# Designing a nanobody against the SidC carrier domain

The target is the carrier domain of nonribosomal peptide synthetase SidC from *Aspergillus fumigatus*.

Target sequence: EKALELRTLVLDLVAQTTGQDISVIKPNTSLYTLGLDSLGSMQFLQKLRDKSLHNLSVGDVLQSNTVNGLLTLILNGK

Starting nanobody, numbered sequentially: QVQLQESGGGLVQAGSSLRLACAATGSLSSMSALGWYRQAPGKQRGMVAIIIGSYSPSYADSVKGRFTISRDNAKNTVYLQMNSLKPEDTATYYCHAARLEVSGDDFEYYHYWGQGTQVTVSS

Computed backbone of the complex, before any changes:
């Protein structure tokens, strides 16, 4: 339940920070293809921390590669 | 299947308020996200306000402090209260509901959209 809410938040924040329509975000979508770069990752993490506590770096986000990679990273915690 | 119908749009003068409502034929309480999006001619559809689970609502920067999203589960309705309207708020406003289903490492993210309601703000 909490994990489902967090997954939903992450998907929305990815859409917001990349400017992509929420409907194009799929599990295997490349974060690179969505346009998530260093600046976007910083903005994403700031917005994520505003809603939930996480200790992740820009490098962690960029290394996750896909939407599912990012979700796994966040849900497993660092 | 969920169907969404917006109402409350119209032509108003700048500085006015409007309240949009979105009625659903399926239960909104089972949705992972509820929101309002808008699209002006020649622009991409963008998020205006969104409710995700128990998190506080999120708003586009351009509407923060002026718009408020709320829900009434008993009426199966989501609202957008729009205060201090500006000509730049002119757009078609779409109600959005989404349901996230997770299966192992995959997910299905189902999106439901209303047909839209026009809001026109004159100077």
């Amino acid at each position: 339940e909490k994990a489902l809410e967090l997954r939903t938040l992450v998907l929305d924040l990815v859409a917001q920070t990349t400017g992509q329509d929420i409907s194009v975000i799929k599990p295997n979508t490349s974060l690179y293809t969505l346009g998530l770069d260093s600046l976007g990752s910083m903005q994403f993490l700031q917005k994520l921390r505003d809603k939930s506590l996480h200790n992740l770096s820009v490098g962690d986000v960029l290394q996750s590669n896909t939407v599912n990679g990012l979700l796994t990273l966040i849900l497993n915690g660092k | 299947q969920v169907q969404l119908q917006e109402s409350g749009g119209g032509l108003v003068q700048a500085g006015s308020s409007l309240r949009l409502a979105c009625a659903a034929t399926g239960s909104l309480s089972s949705m992972s996200a509820l929101g309002w999006y808008r699209q002006a001619p020649g622009k991409q559809r963008g998020m205006v306000a969104i409710i995700i689970g128990s998190y506080s609502p999120s708003y586009a920067d351009s509407v923060k402090g002026r718009f408020t999203i709320s829900r009434d589960n008993a009426k199966n309705t989501v609202y957008l209260q729009m205060n201090s309207l500006k000509p730049e708020d002119t757009a078609t406003y779409y109600c959005h509901a989404a349901r996230l289903e997770v299966s192992g490492d995959d997910f299905e993210y189902y999106h439901y959209w209303g047909q839209g309601t026009q809001v026109t703000v004159s100077s």

All structures and binding outcomes here are computed predictions, with no laboratory measurement behind them.

## Step 1

Problem: The nanobody swaps serine 54 to tyrosine (CDR2) and aspartate 105 to glutamate (CDR3). Ser54 hydrogen-bonds to target Glu5, and Asp105 has a backbone hydrogen bond with target Asn68. What happens?

Solution: Predicted binding is weaker, so the parent sequence, the best design so far, stays. Both replacements only graze their partners, and the lost bonds probably explain the decline.

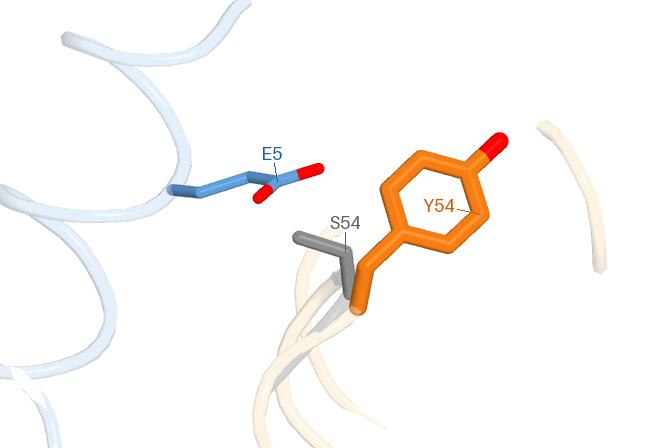
Serine 54 to tyrosine beside target Glu5, with the old side chain gray, the new orange and the target blue. In every panel, a dashed line is a polar contact in that particular model; the description keeps to bonds found in a majority of the models.

## Step 2

Problem: Binder Ala33 (CDR1) brushes target Thr8, while binder Ser54 bonds to target Glu5. What follows from alanine 33 to methionine with serine 54 to histidine?

Solution: The pair underperforms in silico. His54 keeps the bonds and Met33 packs against target Thr8 and Asp12. However, the framework loses contact with target Gln16 and Asp21, perhaps because added bulk shifts the nanobody.

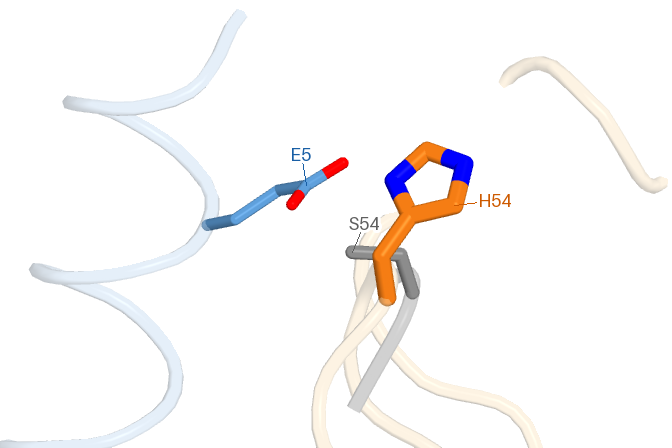
Serine 54 to histidine beside target Glu5.

## Step 3

Problem: The swaps are isoleucine 52 to valine (CDR2), aspartate 106 to arginine and histidine 111 to tyrosine (both CDR3). The originals respectively touch target Thr8, Leu9 and Asp12; graze target Pro27 and Asn68; and meet target Ile22 and Ser23. How does binding respond?

Solution: Predicted affinity is far lower. No reliable complex emerges, so contacts cannot identify the cause.

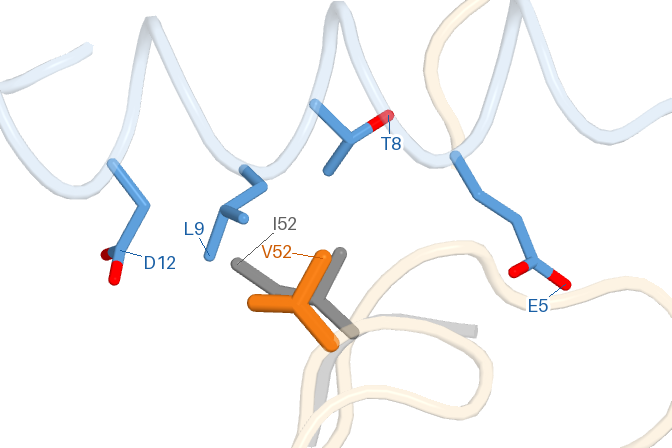
Isoleucine 52 to valine near target Thr8, Leu9 and Asp12.

## Step 4

Problem: Binder Ser58 (CDR2) skims target Gln16 and Lys51, and binder Ser103 (CDR3) has no stable partner. What about serine 58 to aspartate with serine 103 to threonine?

Solution: Predicted binding is essentially unchanged, and neither swap is kept. Thr103 stays unengaged. Asp58 hydrogen-bonds to target Gln16, but repulsion from target Asp12 may cancel the gain.

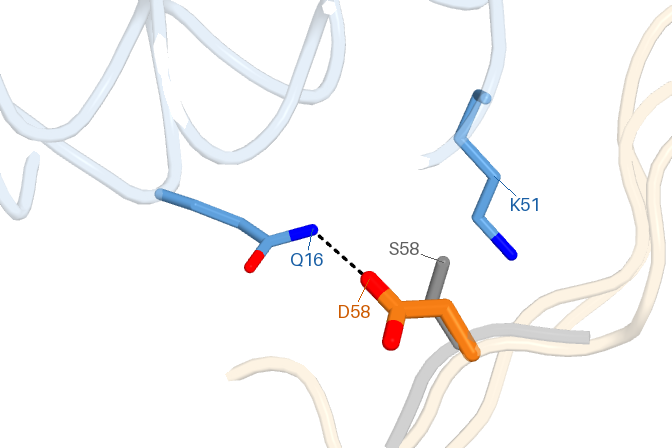
Serine 58 to aspartate near target Gln16 and Lys51.

## Step 5

Problem: Next come serine 58 to tyrosine, at that same light contact, and glycine 104 to lysine, at an unengaged CDR3 position. What changes?

Solution: Predicted affinity holds level, and the parent sequence stays. Lys104 finds no partner. Tyr58 lies against target Leu9, Leu13, Gln16 and Lys51, a gain possibly offset by binder Pro57 losing its backbone bond to that lysine.

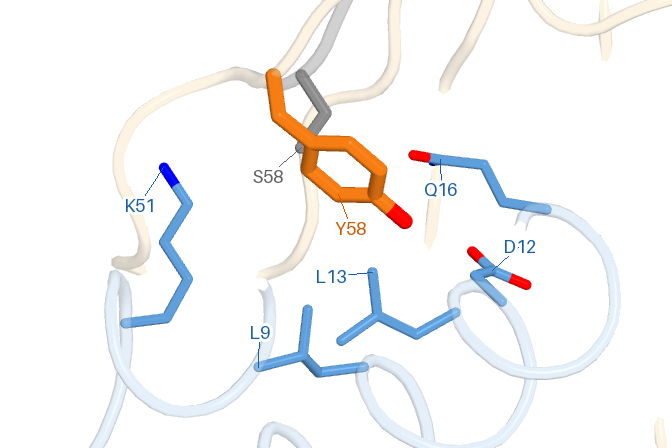
Serine 58 to tyrosine near target Leu9, Leu13, Gln16 and Lys51.

## Step 6

Problem: Serine 54 to tyrosine returns at target Glu5, alongside leucine 100 to methionine and phenylalanine 107 to histidine in CDR3. Leu100 touches target Leu4, Arg7, Thr8 and Leu11. Phe107 touches target Leu11, Lys26, Pro27, Val67 and Leu71. What results?

Solution: The trio is expected to reduce affinity sharply, and no dependable pose forms. Polar histidine plausibly suits that largely hydrophobic patch poorly, though its effect is not isolated.

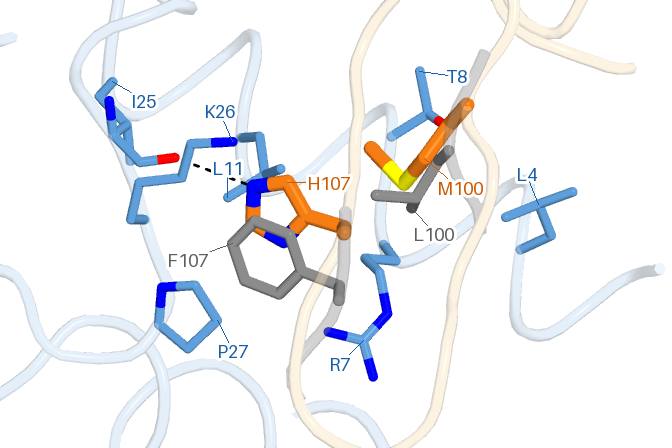
Phenylalanine 107 to histidine and leucine 100 to methionine near target Leu4, Leu11 and Pro27.

## Step 7

Problem: In CDR2, Ile52 contacts target Thr8, Leu9 and Asp12, while binder Tyr55 covers target Glu5, Leu6, Leu9 and Lys51. How do isoleucine 52 to aspartate and tyrosine 55 to arginine fare?

Solution: Predicted binding is much weaker, with no trustworthy placement. Charges probably fit badly against target Leu9, and Asp52 could repel target Asp12.

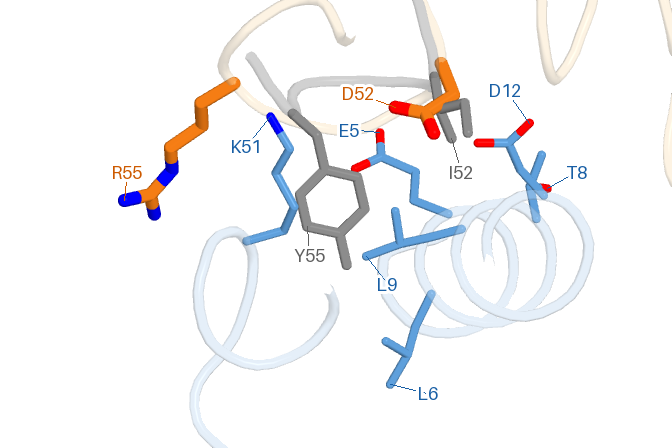
Isoleucine 52 to aspartate and tyrosine 55 to arginine, overlaid on the earlier pose, near target Glu5, Leu9 and Asp12.

## Step 8

Problem: Consider isoleucine 50 to glutamate and serine 56 to alanine in CDR2, plus aspartate 106 to tryptophan. Ile50 rests on target Asp12, Ser56 hydrogen-bonds to target Lys51, and Asp106 grazes target Pro27 and Asn68. What is expected?

Solution: Predicted affinity is lower. Glu50 bonds to target Gln16 and Trp106 meets target Pro27 and Asn28. These gains may be outweighed by Glu50 approaching the like-charged target Asp12 and Ala56 retaining only the backbone bond.

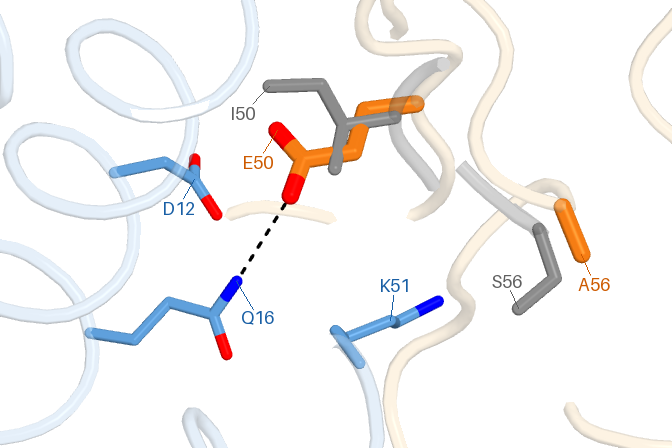
Isoleucine 50 to glutamate and serine 56 to alanine near target Asp12, Gln16 and Lys51.

## Step 9

Problem: Serine 54 to aspartate accompanies alanine 98 to arginine and valine 102 to leucine (both CDR3). Ser54 bonds to target Glu5, Ala98 lacks a partner, and Val102 touches target Arg7. What happens?

Solution: The variant outperforms in silico and becomes the parent sequence. Arg98 forms a salt bridge with target Asp12 and leans on target Ile22. Asp54 pairs with target Lys2, and Leu102 additionally reaches target Leu4. Elsewhere, a salt bridge to target Lys26 appears as one to target Asp21 disappears. Charge pairing and fuller packing may both contribute.

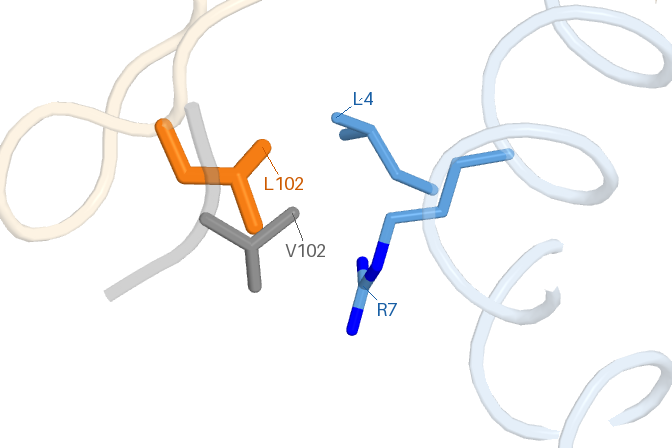
Valine 102 to leucine near target Leu4 and Arg7.

## Step 10

Problem: Binder Ser32 (CDR1) hydrogen-bonds to target Thr8, and binder Ile52 sits on target Thr8, Leu9 and Asp12. What do serine 32 to asparagine and isoleucine 52 to valine do?

Solution: They are expected to enhance affinity, and both are kept. Asn32 touches target Thr8 without bonding, and Val52 retains all three neighbors. Hydrogen bonds appear from CDR3 to target Ile22 and Ser23, suggesting that the nanobody settles better.

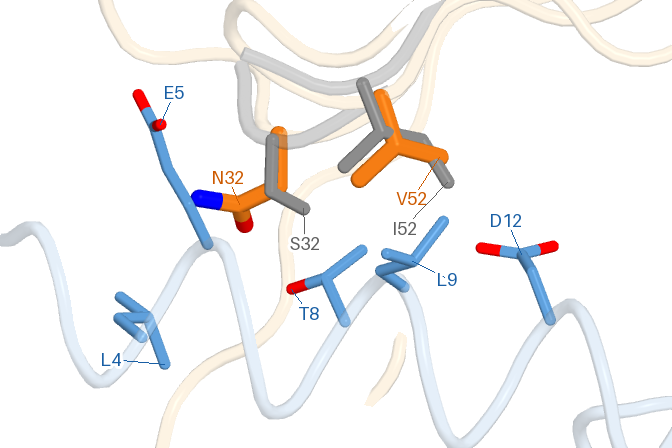
Isoleucine 52 to valine and serine 32 to asparagine near target Thr8, Leu9 and Asp12.

## Step 11

Problem: Take alanine 33 to phenylalanine with tyrosine 55 to threonine. Ala33 skims target Thr8 and Asp12, while Tyr55 covers target Glu5, Leu6, Leu9 and Leu53. What follows?

Solution: Predicted binding is far weaker, and no convincing complex forms. Threonine may cover the leucines poorly, or phenylalanine may crowd the helix.

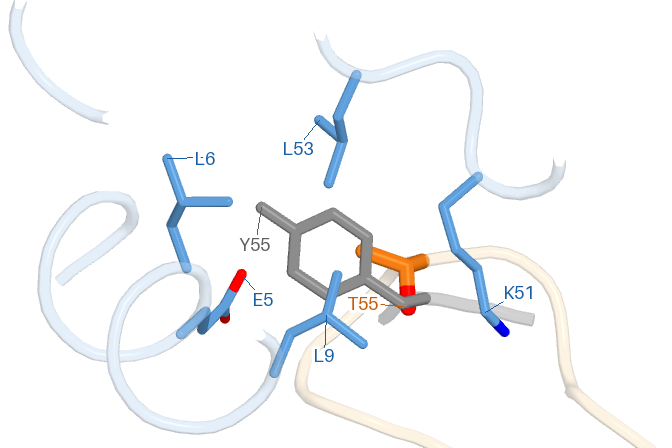
Tyrosine 55 to threonine near target Leu6, Leu9 and Leu53.

## Step 12

Problem: Binder Tyr55 covers that same patch, and binder Ser58 now hydrogen-bonds to target Lys51. What about tyrosine 55 to methionine with serine 58 to tyrosine?

Solution: This pair underperforms badly in silico. Tyr58 touches target Leu9, Leu13 and Lys51, while Met55 loses target Leu6 and Leu53. Since Tyr58 was tolerated in step 5, the missing ring at 55 is the likelier cause.

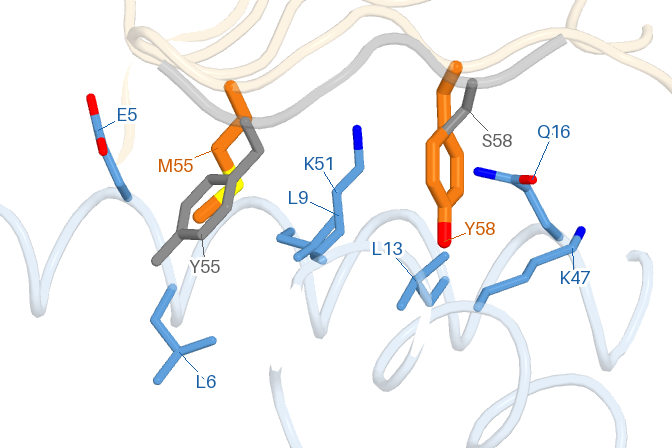
Tyrosine 55 to methionine and serine 58 to tyrosine near target Leu6, Leu9, Leu13 and Lys51.

## Step 13

Problem: Binder Val52 touches target Thr8, Leu9 and Asp12, and binder His111 hydrogen-bonds to target Ser23. How do valine 52 to isoleucine and histidine 111 to phenylalanine compare?

Solution: Predicted affinity is lower. Ile52 keeps the same neighbors, while Phe111 rests on target Ile22 and Ser23 without bonding. That loss, plus lost CDR3 bonds to target Lys26, may be responsible.

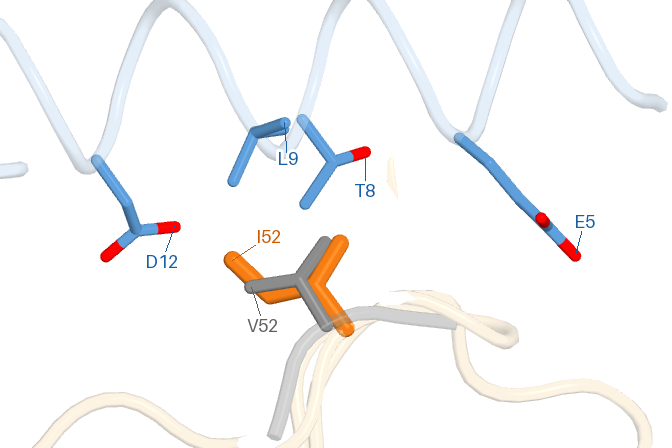
Valine 52 to isoleucine near target Thr8, Leu9 and Asp12.

## Step 14

Problem: The swaps are tyrosine 55 to phenylalanine, on the target's leucine patch, and tyrosine 109 to phenylalanine (CDR3). Tyr109 touches target Leu11, Ile22 and Ser23 and hydrogen-bonds to the target backbone at Ile22 and Ile25. What results?

Solution: Predicted binding is weaker. Phe55 preserves its packing, but Phe109 loses both bonds, which points tentatively to the hydroxyl at 109.

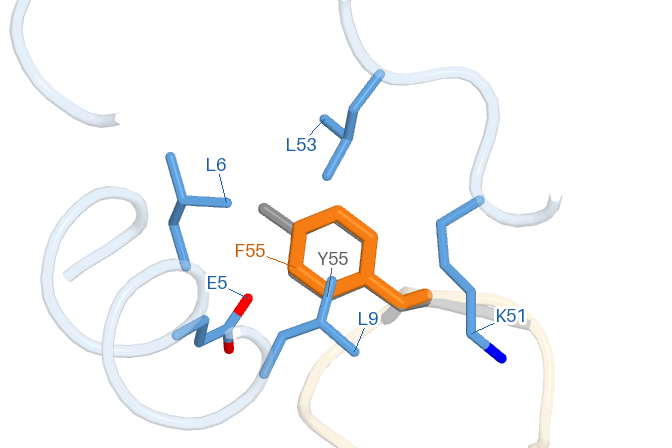
Tyrosine 55 to phenylalanine near target Leu6, Leu9 and Leu53.

## Step 15

Problem: Binder Ala33 grazes target Thr8 and Asp12, and binder Leu100 now rests only on target Leu4. What follows from alanine 33 to valine with leucine 100 to asparagine?

Solution: Predicted affinity is higher, and both swaps join the parent sequence. Val33 remains peripheral, while Asn100 hydrogen-bonds to target Thr8. Backbone bonds also form with target Glu5 and Arg7. An amide may suit the threonine hydroxyl, though neither swap is tested alone.

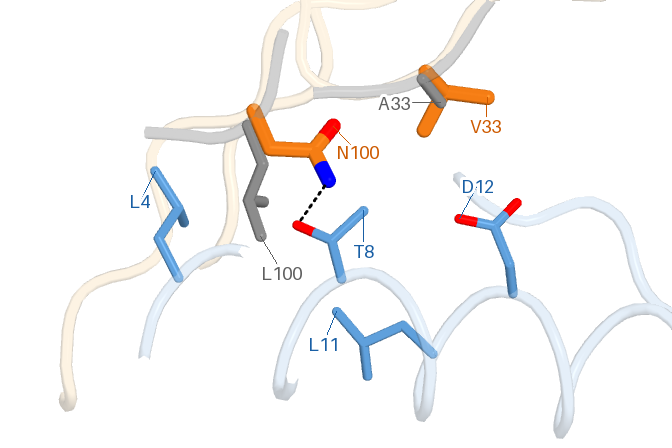
Leucine 100 to asparagine and alanine 33 to valine near target Leu4, Thr8 and Asp12.

## Step 16

Problem: Binder Gly53 (CDR2) brushes target Glu5, and binder Arg98 engages target Asp12 and Ile22. What do glycine 53 to asparagine and arginine 98 to valine do?

Solution: They are expected to reduce affinity greatly, leaving the pose uncertain. Valine cannot form the salt bridge, and the loop may also need glycine's flexibility.

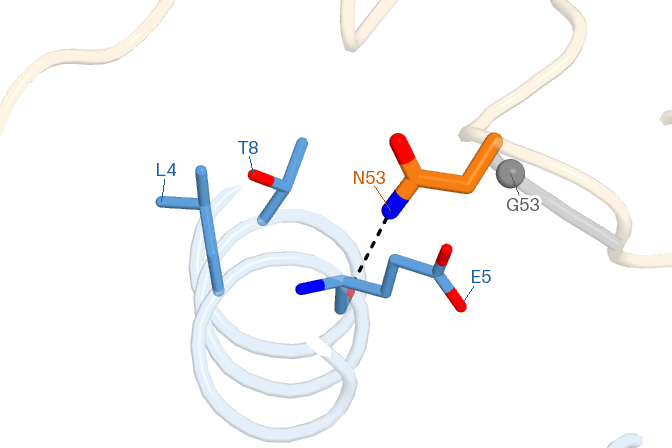
Glycine 53 to asparagine near target Leu4, Glu5 and Thr8.

## Step 17

Problem: Consider asparagine 32 to glycine with tyrosine 109 to arginine. Asn32 skims target Leu4 and Thr8. Tyr109 contacts target Leu11, Ile22 and Ser23 and bonds to target Ile25. What is expected?

Solution: Predicted binding is much weaker. Gly32 disengages and Arg109 scarcely reaches the target, so lost ring packing is a plausible cause.

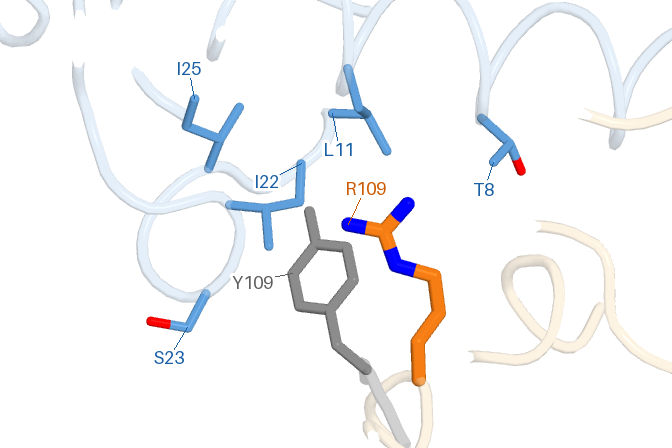
Tyrosine 109 to arginine near target Leu11, Ile22 and Ile25.

## Step 18

Problem: Binder Arg98 pairs with target Asp12, and binder Asn100 bonds to target Thr8. How do arginine 98 to histidine and asparagine 100 to glutamate fare?

Solution: The design underperforms heavily in silico and cannot be placed reliably. Removing a positive charge while adding a negative one probably suits this acidic stretch poorly.

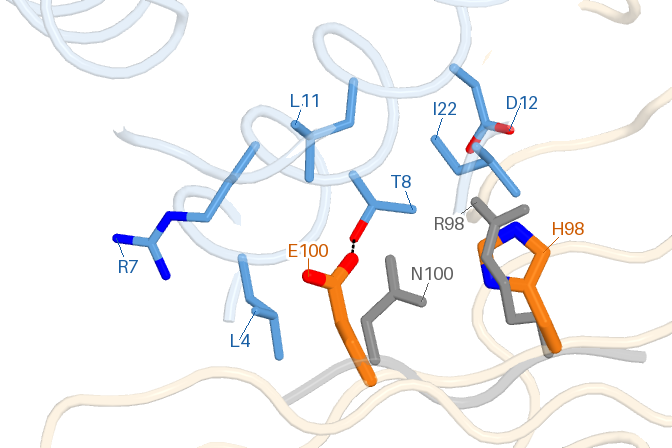
Asparagine 100 to glutamate and arginine 98 to histidine near target Thr8, Asp12 and Ile22.

## Step 19

Problem: Leucine 102 to alanine accompanies tyrosine 109 to arginine. Leu102 covers target Leu4, Arg7 and Leu11, and Tyr109 covers target Leu11, Ile22 and Ser23. What happens?

Solution: Predicted affinity is far lower. Ala102 loses contact, while Arg109 bonds to the target backbone at Ile22 and Ile25. Hydrogen bonds apparently cannot replace the packing lost at both positions.

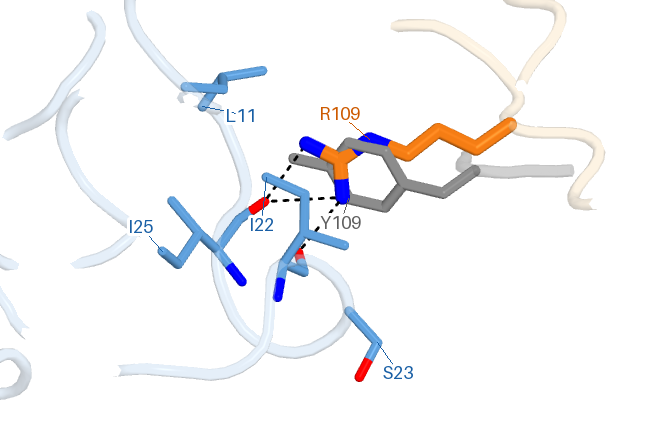
Tyrosine 109 to arginine near target Leu11, Ile22, Ser23 and Ile25.

## The resulting design

The best design carries the swaps from steps 9, 10 and 15, and its predicted binding is far stronger than the starting nanobody's.

Final sequence: QVQLQESGGGLVQAGSSLRLACAATGSLSSMNVLGWYRQAPGKQRGMVAIIVGDYSPSYADSVKGRFTISRDNAKNTVYLQMNSLKPEDTATYYCHARRNELSGDDFEYYHYWGQGTQVTVSS

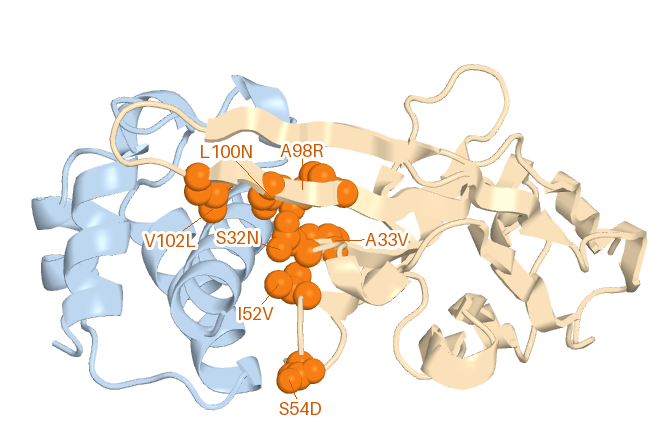
The final complex, with the target pale blue, the binder pale orange and changed side chains as orange spheres.

## What this target wants

The predictions favor three aromatic binder anchors: Tyr55 on target Leu6, Leu9 and Leu53; Phe107 among target Leu11, Pro27, Val67 and Leu71; and Tyr109, which combines packing with a bond to the target backbone.

Along the target's first helix, they favor binder Arg98 opposite target Asp12, a compact Val52, a polar Asn100 and a hydrophobic Leu102. Binder Asp106 and His111 add polar links to target Lys26 and Ser23. Because swaps come in groups, these individual preferences remain inferences.

The predictions argue against replacing the anchors, removing Arg98, adding acidic residues near target Asp12, or placing bulky side chains at binder positions 33 and 54.